User: Which surface of stringent starvation protein B from Hydrogenimonas does this antibody Fv cover?

Target: MIVKLVNSPDFRDMMQAHLKDMIAFLLDEGLAFGLLCNIEHVDFDPPLPSELYEQLPSVTLFMIAGYTFESFELSERKIYFEAGFGPQNFGSVVSMPILAVLQVIVEETPLLINMALPQETEEIQKEKPGEKSSMEAFLSNPENRKFIKKS

Starting Fv: VH: QVQLVESGGGVVQPGRSLRLSCAASGFTSSPLRMHWVRQAPGKGLEWVAVMTYDGDRKDYVDSVKGRFTISRDNSKNTLYLQMNRLRAEDTAVYYCARLPRASEDNTDPESYSEREVWGQGTTVTVSS VL: DIQMTQSPSSLSASVGDRVTITCRASQGKIYSFGWYQQKPGKAPKRLIYAASNLLSGVPSRFSGSGSGTEFTLTISSVQPEDFVTYYCLQSSQSSVTFGGGTKVEIK

Predicted starting complex, target first:
Amino acid sequence: MIVKLVNSPDFRDMMQAHLKDMIAFLLDEGLAFGLLCNIEHVDFDPPLPSELYEQLPSVTLFMIAGYTFESFELSERKIYFEAGFGPQNFGSVVSMPILAVLQVIVEETPLLINMALPQETEEIQKEKPGEKSSMEAFLSNPENRKFIKKS
Amino acid sequence: QVQLVESGGGVVQPGRSLRLSCAASGFTSSPLRMHWVRQAPGKGLEWVAVMTYDGDRKDYVDSVKGRFTISRDNSKNTLYLQMNRLRAEDTAVYYCARLPRASEDNTDPESYSEREVWGQGTTVTVSS
Amino acid sequence: DIQMTQSPSSLSASVGDRVTITCRASQGKIYSFGWYQQKPGKAPKRLIYAASNLLSGVPSRFSGSGSGTEFTLTISSVQPEDFVTYYCLQSSQSSVTFGGGTKVEIK
């Protein structure tokens, strides 16, 4: 029963609306928050250097505070924000489907927990044009090729 | 050093068209949400249009709806404003700007300053 | 759309005077609120973000206050370089609205 419920289109639509409303509320209040996300649905532009990307857990917490908060965009189905990574503050635009958010957290307290999965993973995957992988996009900038060689 | 540089202004007759460009440089990626703001001679600032990173949202001040079109090319880090059927009332200096939202927890004013960027402006004069 | 009513539209002051400029929003709670200074022939420059936070390099004589629908810019002791025009700004997720401006003139 629970597996069938959380995979239903109506449940996904409801959870997407709740996530969007909760995030929009926190943005409008100016309140910092955390997004606990399934990293497999998260894209980085430019791609992260491999040593930074490999440090991200499969379930990653992004803190939406300071300049990351100030950059935050909430669209109909997607989330975008700027974040810095690693000791050199490598900047990247982070994007994900709203449903890739597993929890919305304020001060270590989950305010909303999402059990639904992003729909594009199962029902719409037929022949998406191959976007370059995050690594291929990262390597298309000659300056980034230096980071993939083992030294 | 992040910069926005407008171009494409000029003197045109009413009913003609112009396309303004805003070239972004010094950003790690294309800037997120961007705006056009204008200022008529001797008047206050007027917001004109906004566009999000993915283009999901475009919006315009009522006086330009149906005549102006905002667009962007993230591969060129460039924002555009196509202005059709220009009127004398559209005479202004046009600025592009990146205007971040504010956060209660931002204690670093220098970080905020790096996120808000204005161009120098480009002048559009519509006269017969 | 949220309208911003800025007052006064102009004021006269002497060097050393305390100056107060007010903006009122037509509706709603406004969080993304700021104050701008504009010198003739220049792009606007933000002085204050999030209603009360001074940007780096802004003199401490400037302060902002307010929340909800009413916001105030104060210059505690006006200096010769402060006799320019000031605008308030609100930004929401979708729109940006400027106040009508306040020209601060030397008495």
């Amino acid at each position: 029963m629970i597996v069938k419920l959380v995979n239903s289109p109506d449940f996904r639509d409801m959870m997407q609306a709740h996530l969007k409303d909760m995030i929009a509320f926190l943005l409008d209040e100016g309140l910092a928050f955390g997004l606990l996300c399934n990293i497999e649905h998260v894209d980085f532009d430019p791609p992260l250097p491999s040593e930074l990307y490999e440090q991200l857990p499969s379930v990653t917490l992004f803190m939406i505070a300071g300049y990351t908060f100030e950059s935050f965009e909430l669209s109909e189905r997607k989330i975008y924000f700027e974040a810095g990574f690693g000791p050199q503050n490598f900047g990247s635009v982070v994007s994900m489907p709203i449903l890739a958010v597993l929890q919305v957290i304020v001060e270590e307290t989950p305010l909303l927990i999402n059990m639904a999965l992003p729909q594009e993973t199962e029902e719409i995957q037929k022949e998406k044009p191959g976007e370059k992988s995050s690594m291929e996009a990262f390597l298309s900038n000659p300056e980034n090729r230096k980071f993939i060689k083992k030294s | 050093q992040v910069q926005l540089v407008e171009s494409g202004g000029g003197v045109v007759q009413p009913g003609r068209s112009l396309r303004l460009s805003c070239a972004a440089s010094g950003f790690t990626s294309s800037p997120l949400r961007m705006h056009w703001v204008r200022q008529a001679p001797g008047k206050g600032l007027e917001w004109v249009a906004v566009m999000t990173y993915d283009g999901d949202r475009k919006d315009y001040v009522d006086s330009v709806k149906g005549r102006f079109t905002i667009s962007r090319d993230n591969s060129k880090n460039t924002l555009y404003l196509q202005m059709n059927r220009l009127r004398a009332e559209d005479t202004a200096v046009y600025y592009c700007a990146r205007l971040p939202r504010a956060s209660e927890d931002n204690t670093d004013p220098e970080s905020y300053s790096e996120r808000e960027v204005w161009g120098q402006g480009t002048t559009v004069t519509v006269s017969s | 759309d949220i309208q911003m009513t800025q007052s006064p539209s102009s004021l006269s002051a002497s060097v050393g005077d305390r100056v107060t400029i007010t903006c009122r929003a037509s509706q709603g709670k406004i969080y993304s609120f700021g104050w701008y200074q504009q010198k003739p022939g220049k792009a606007p420059k933000r002085l204050i973000y999030a209603a009360s936070n001074l940007l780096s390099g802004v003199p401490s004589r400037f302060s902002g206050s307010g929340s909800g629908t009413e916001f105030t810019l104060t210059i505690s002791s006006v200096q010769p370089e402060d006799f320019v025009t000031y605008y308030c700004l609100q930004s929401s997720q979708s729109s940006v609205t400027f106040g009508g401006g306040t020209k601060v003139e030397i008495k």

Expert: It covers an acidic patch with aromatic side chains, running from Leu27–Gly30 across Gly66–Glu76 to the strands bearing Tyr80, Glu82 and Val93. The heavy-chain loops supply most of the contact. Every structure and binding outcome here is computed, not measured.

Binder residues carry H: or L: for the heavy or light chain, and target residues have no prefix. Numbering is sequential along each chain. Each design is built on and compared with the template, the best design so far.

User: H:Tyr112 rests against Glu70. What does H:Y112T do?

Expert: It is predicted to be very harmful. No reliable binding arrangement emerges, perhaps because threonine cannot replace the ring's broad surface.

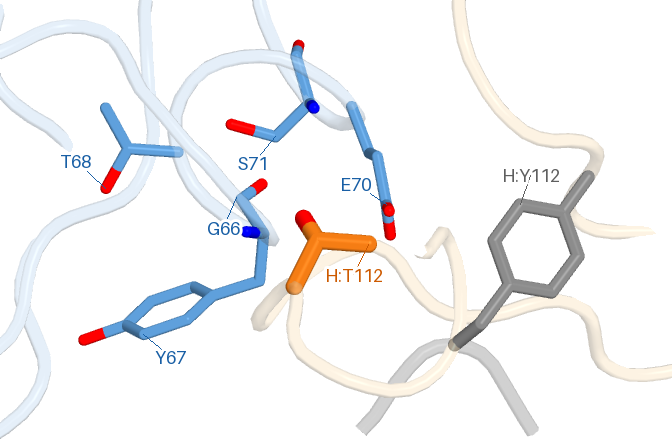
H:Y112T overlaid on the template's pose near Tyr67 and Glu70, with the old side chain gray, the new one orange and target residues blue. Here and below, any dashes link polar atoms that lie close in one sampled model; a bond that most other predictions lack is treated as absent in the text.

User: And H:R115K? The arginine touches Tyr67 and forms a salt bridge with Glu82.

Expert: This design is predicted to bind far worse, and its placement is uncertain. Lysine keeps the charge, so arginine's flat guanidinium group may be what matters.

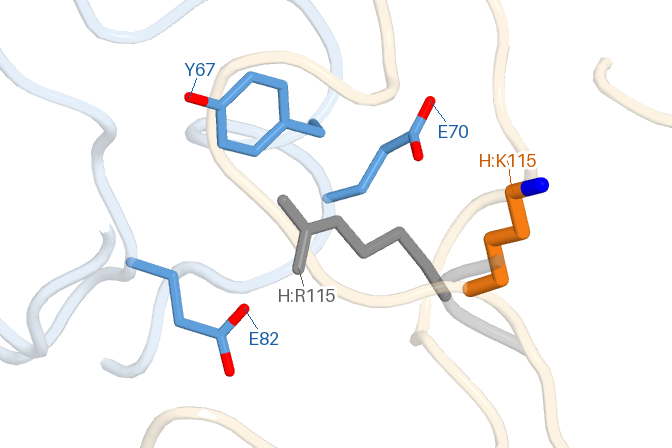
H:R115K overlaid on the template's pose, with Tyr67, Glu70 and Glu82.

User: H:Tyr53 lies against Tyr80 and hydrogen-bonds to Asp45 and, through its backbone, Glu73. How does H:Y53K fare?

Expert: The substitution is computed to be unfavorable, leaving no dependable pose. Although lysine could complement the nearby acids, it probably cannot replace a ring against Tyr80.

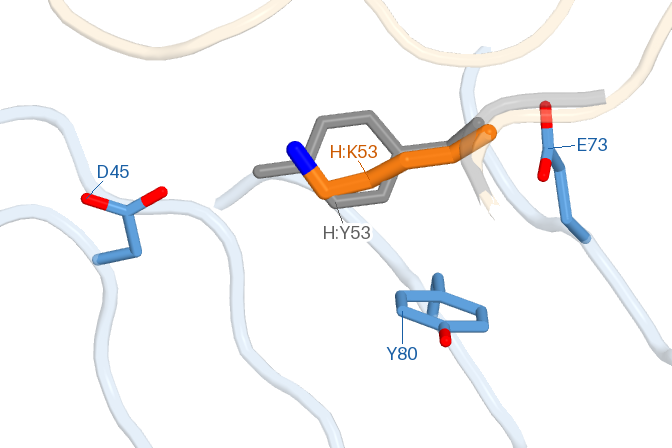
H:Y53K beside Asp45, Glu73 and Tyr80.

User: What about H:L32F+H:A102P? The leucine nestles among Ser71, Glu73, Phe81, Glu82 and Val93, while the alanine grazes Gly30 and Phe69.

Expert: Together they are predicted to be very harmful, and the complex is poorly defined. Phenylalanine might crowd its site, or proline might distort CDR-H3; their effects cannot be separated.

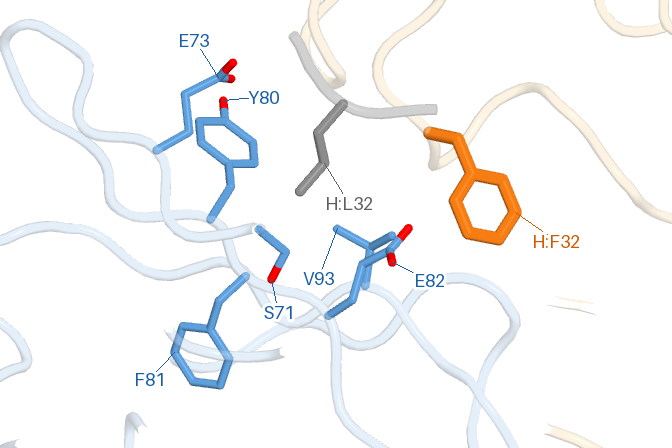
H:L32F among Ser71, Glu73, Phe81 and Val93.

User: H:Asp105 hydrogen-bonds to the Gly66 backbone, and H:Arg115 meets Tyr67 and Glu82. What comes of H:D105H+H:R115Y?

Expert: The design is predicted to bind better and becomes the template. H:His105 touches Glu29, and H:Tyr115 lies against Tyr67, Glu70 and Ser71. H:Arg33 gains hydrogen bonds to the Glu70 and Phe72 backbones, and H:Arg98 to Tyr67, while H:Glu104 loses its backbone bond with Gly30.

Removing a negative charge near an acidic surface and adding aromatic packing could both help, but neither substitution can be credited alone.

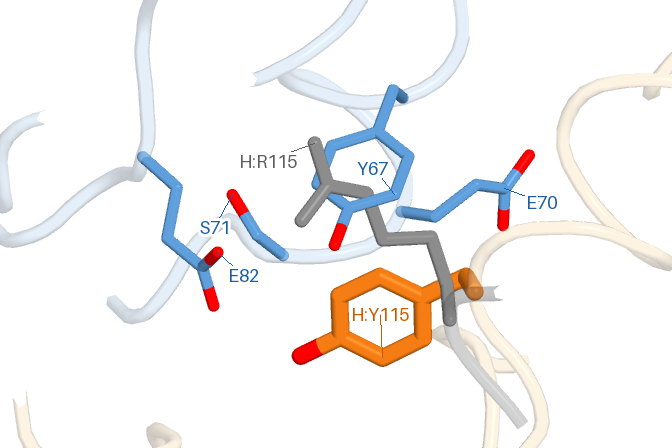
H:R115Y with Tyr67, Glu70, Ser71 and Glu82.

User: Besides those bonds, H:Arg33 touches Glu73 and bonds to it through its own backbone. What happens with H:R33A?

Expert: Much worse binding is predicted, with no trustworthy pose. Alanine's methyl group cannot donate hydrogen bonds to the target backbone, which likely removes an anchor.

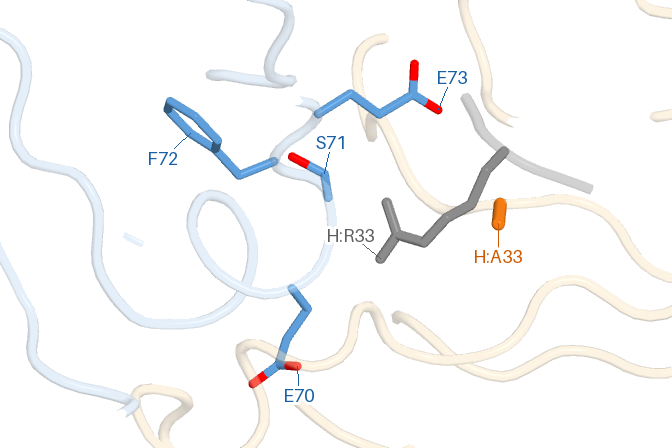
H:R33A overlaid on the template's pose beside Glu70, Phe72 and Glu73.

User: H:Arg98 bonds to Tyr67 and pairs with the charge of Glu82. How about H:R98Y?

Expert: That is computed to be strongly unfavorable. The tyrosine only skims Ser71 and Glu82, and the binder shifts, with H:Arg33 gaining a salt bridge to Glu73 but losing its Glu70 bond. The arginine at H:98 probably helps align the binder.

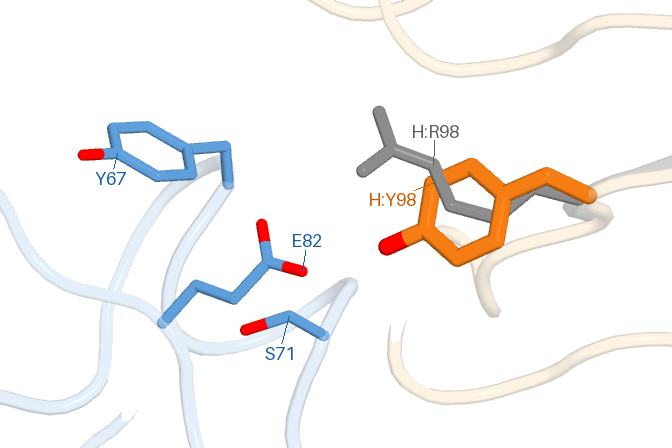
H:R98Y near Tyr67, Ser71 and Glu82.

User: And H:L32F+H:S111K? The leucine occupies the same site, now also touching Tyr80, and the serine contacts Gly66.

Expert: This pair is predicted to bind far worse and yields no convincing arrangement. Both designs containing H:Phe32 suffer, which suggests crowding, though that substitution is never tested alone.

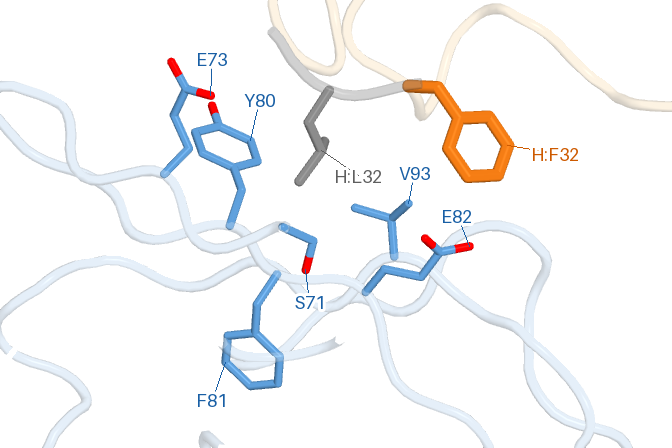
H:L32F with Ser71, Tyr80, Phe81 and Val93.

User: H:Tyr115 covers Tyr67, Glu70 and Ser71. What does H:Y115I change?

Expert: It is predicted to be very harmful. Isoleucine touches the same residues, while H:Ser111 leaves Gly66 and H:Tyr53 reaches Val93, so the contacts explain little. A preference for a flat group would fit all the residues tried here.

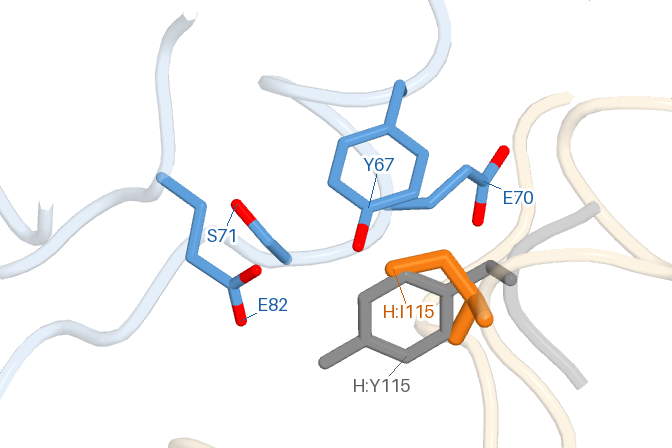
H:Y115I beside Tyr67, Glu70 and Ser71.

User: H:Glu104 now has no steady partner on the target. What about H:E104K?

Expert: This substitution is predicted to be helpful and joins the template. The lysine forms a salt bridge with Glu29 and a backbone-to-backbone hydrogen bond with Asp28. Elsewhere, H:Tyr53 meets Val93 and H:Ser29 loses its bond to Asp45. Reversing the charge plausibly turns repulsion into attraction.

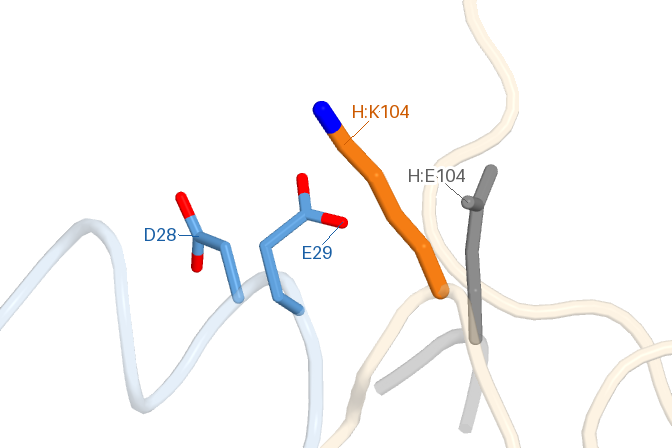
H:E104K with Asp28 and Glu29.

User: H:Ser29 lightly brushes the area around Asp45 and Val93, and H:Pro100 just reaches Glu70. How does H:S29N+H:P100F do?

Expert: The combination is computed to be highly unfavorable. Asparagine contacts Val93 and phenylalanine contacts Glu70, but the binder moves. H:Arg101 loses its packing with Leu27 and Glu70, and H:Lys104 its bond with Asp28. Losing proline may reshape CDR-H3, although either substitution could contribute.

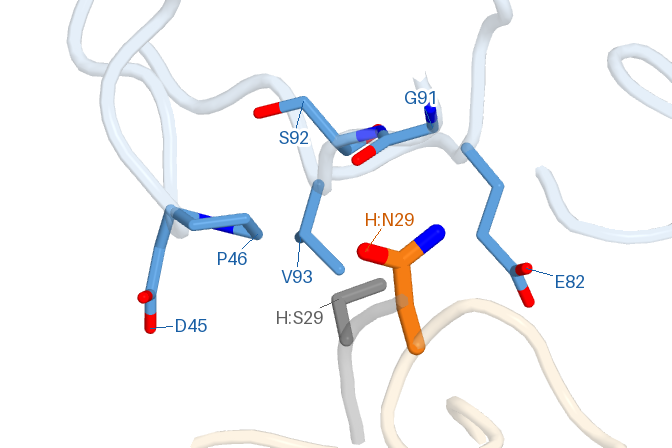
H:S29N near Asp45, Glu82 and Val93.

User: H:Asn106 makes only marginal contact with Gly30. What follows from H:N106S?

Expert: Better binding is predicted, making this the template. Serine itself only grazes Gly30 and Glu70. However, H:Thr107 gains contact with Leu31 and Ala32, and H:Lys104 settles against Glu29, while H:Arg98 loses its Glu82 salt bridge. The benefit seems indirect, perhaps through a better fit of the neighboring loop residues.

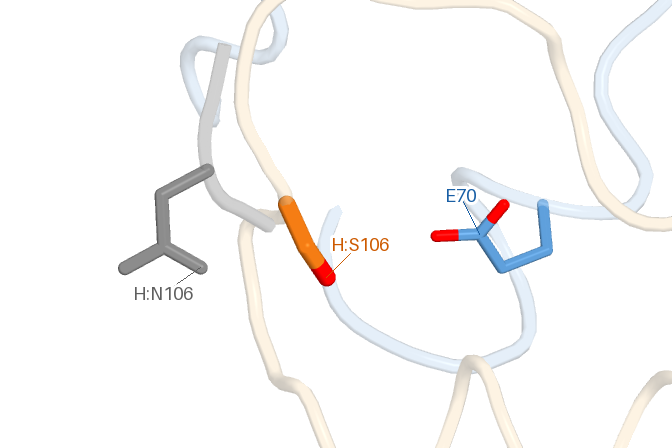
H:N106S beside Glu70.

User: What of H:T28I+H:S106Y? The threonine touches Gly91, and the serine has those faint contacts with Gly30 and Glu70.

Expert: The pair is predicted to be harmless but no gain, so the template stays. Isoleucine spreads over Glu82, Gly91, Ser92 and Val93, while tyrosine hardly reaches Gly30. H:Phe27 gains contacts, but H:Thr107 loses Leu31, Ala32 and its Gly66 bond. The gains and losses may cancel.

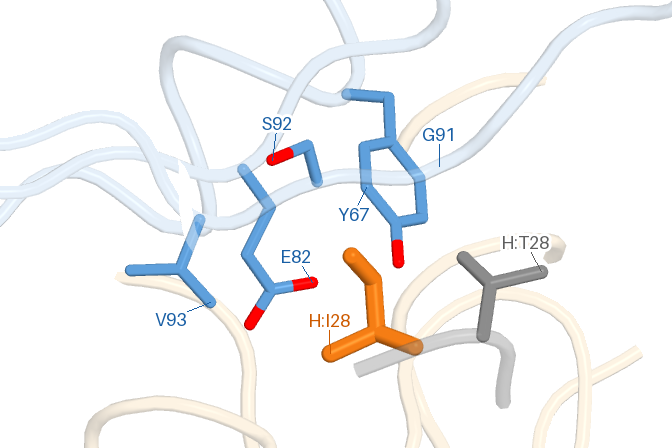
H:T28I with Glu82, Gly91, Ser92 and Val93.

User: H:Arg33 still engages Glu73 and the Glu70 and Phe72 backbones. How does H:R33Q compare?

Expert: It is predicted to bind worse. Glutamine keeps the Glu73 contacts but lacks the bonds to Glu70 and Phe72. As with alanine, the likely shortfall is arginine's reach and hydrogen-bond donors.

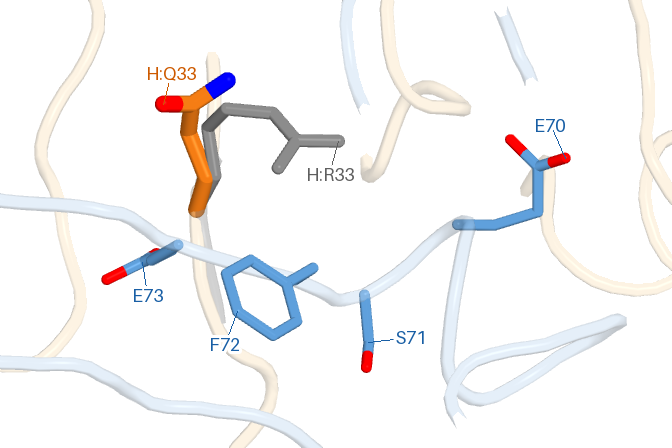
H:R33Q near Glu70, Phe72 and Glu73.

User: H:Thr107 sits against Leu31, Ala32 and Phe69 and bonds to the Gly66 backbone. And H:T107Y?

Expert: The change is computed to be about neutral, and the template keeps threonine. Tyrosine rests on Ala32 and Ala65, while H:Ser111 loses touch with Tyr67. The ring's surface may compensate for the contacts given up.

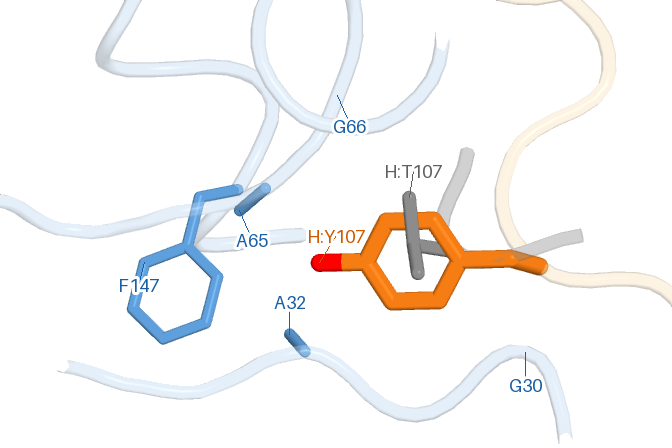
H:T107Y with Ala32, Ala65 and Gly66, the earlier binder overlaid on the new pose.

User: H:Asp56 lies against Ser75. What does H:D56R do?

Expert: It is predicted to be very harmful, and the binder cannot be placed reliably. The old contact does not explain why, though arginine may be too bulky for this part of CDR-H2.

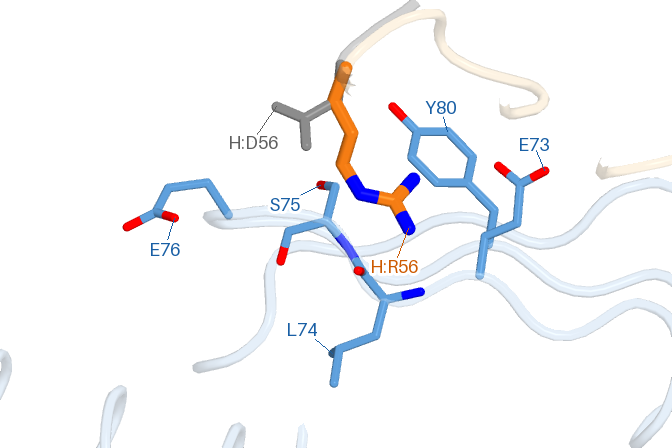
H:D56R overlaid on the template's pose near Ser75, Glu76 and Tyr80.

User: H:Pro100 only brushes Glu70. What about H:P100L?

Expert: This design is predicted to bind much worse. Leucine makes fuller contact with Glu70 and H:Arg98 regains its salt bridge, but the binder is displaced. H:Arg33 loses its Glu70 bond, H:Arg101 its Glu70 packing, and H:Lys104 its Asp28 bond. Together with the H:Phe100 design, this suggests that proline holds the loop in shape.

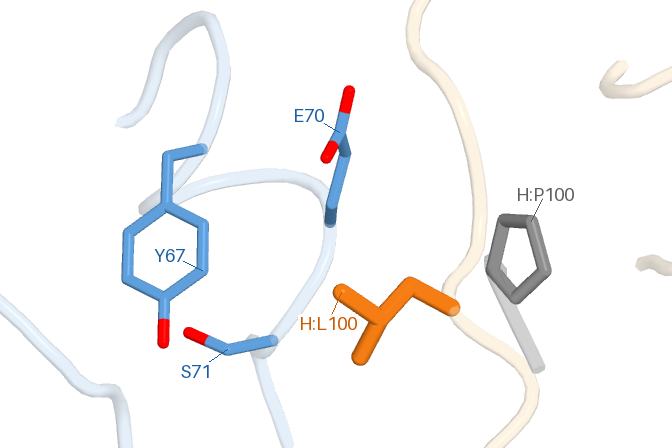
H:P100L beside Tyr67, Glu70 and Ser71.

User: Which design is best overall?

Expert: The one carrying H:E104K+H:D105H+H:N106S+H:R115Y, which is predicted to bind far better than the start, with a confidently modelled interface.

Final Fv: VH: QVQLVESGGGVVQPGRSLRLSCAASGFTSSPLRMHWVRQAPGKGLEWVAVMTYDGDRKDYVDSVKGRFTISRDNSKNTLYLQMNRLRAEDTAVYYCARLPRASKHSTDPESYSEYEVWGQGTTVTVSS VL: DIQMTQSPSSLSASVGDRVTITCRASQGKIYSFGWYQQKPGKAPKRLIYAASNLLSGVPSRFSGSGSGTEFTLTISSVQPEDFVTYYCLQSSQSSVTFGGGTKVEIK

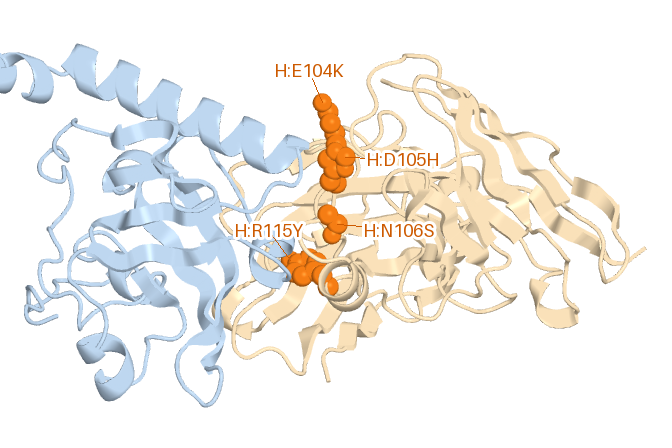
The whole final complex, with the target pale blue, the binder pale orange and side chains that differ from the start as orange spheres.

User: What does this target want from a binder?

Expert: The predictions favor a firm hold on Tyr67–Glu73. H:Arg33 and H:Arg101 supply long donors to the target backbone, H:Arg98 bonds to Tyr67, and H:Tyr112 and H:Tyr115 provide flat surfaces around Glu70. Toward the strands, they favor aromatic H:Tyr53 against Tyr80 and probably a leucine-sized side chain at H:32.

At the Asp28–Glu29 edge, they favor a positive charge at H:104. Serine at H:106 appears to help its neighbors fit, while histidine at H:105 is supported only alongside H:Tyr115. Position H:107 accepts threonine or tyrosine.

They argue against replacing H:Arg33, H:Arg98 or the tyrosines at H:53, H:112 and H:115, and against trading H:Pro100 for a larger hydrophobic residue. Nor does this acidic surface welcome positive charge everywhere: lysine at H:53 and arginine at H:56 are both predicted to be harmful.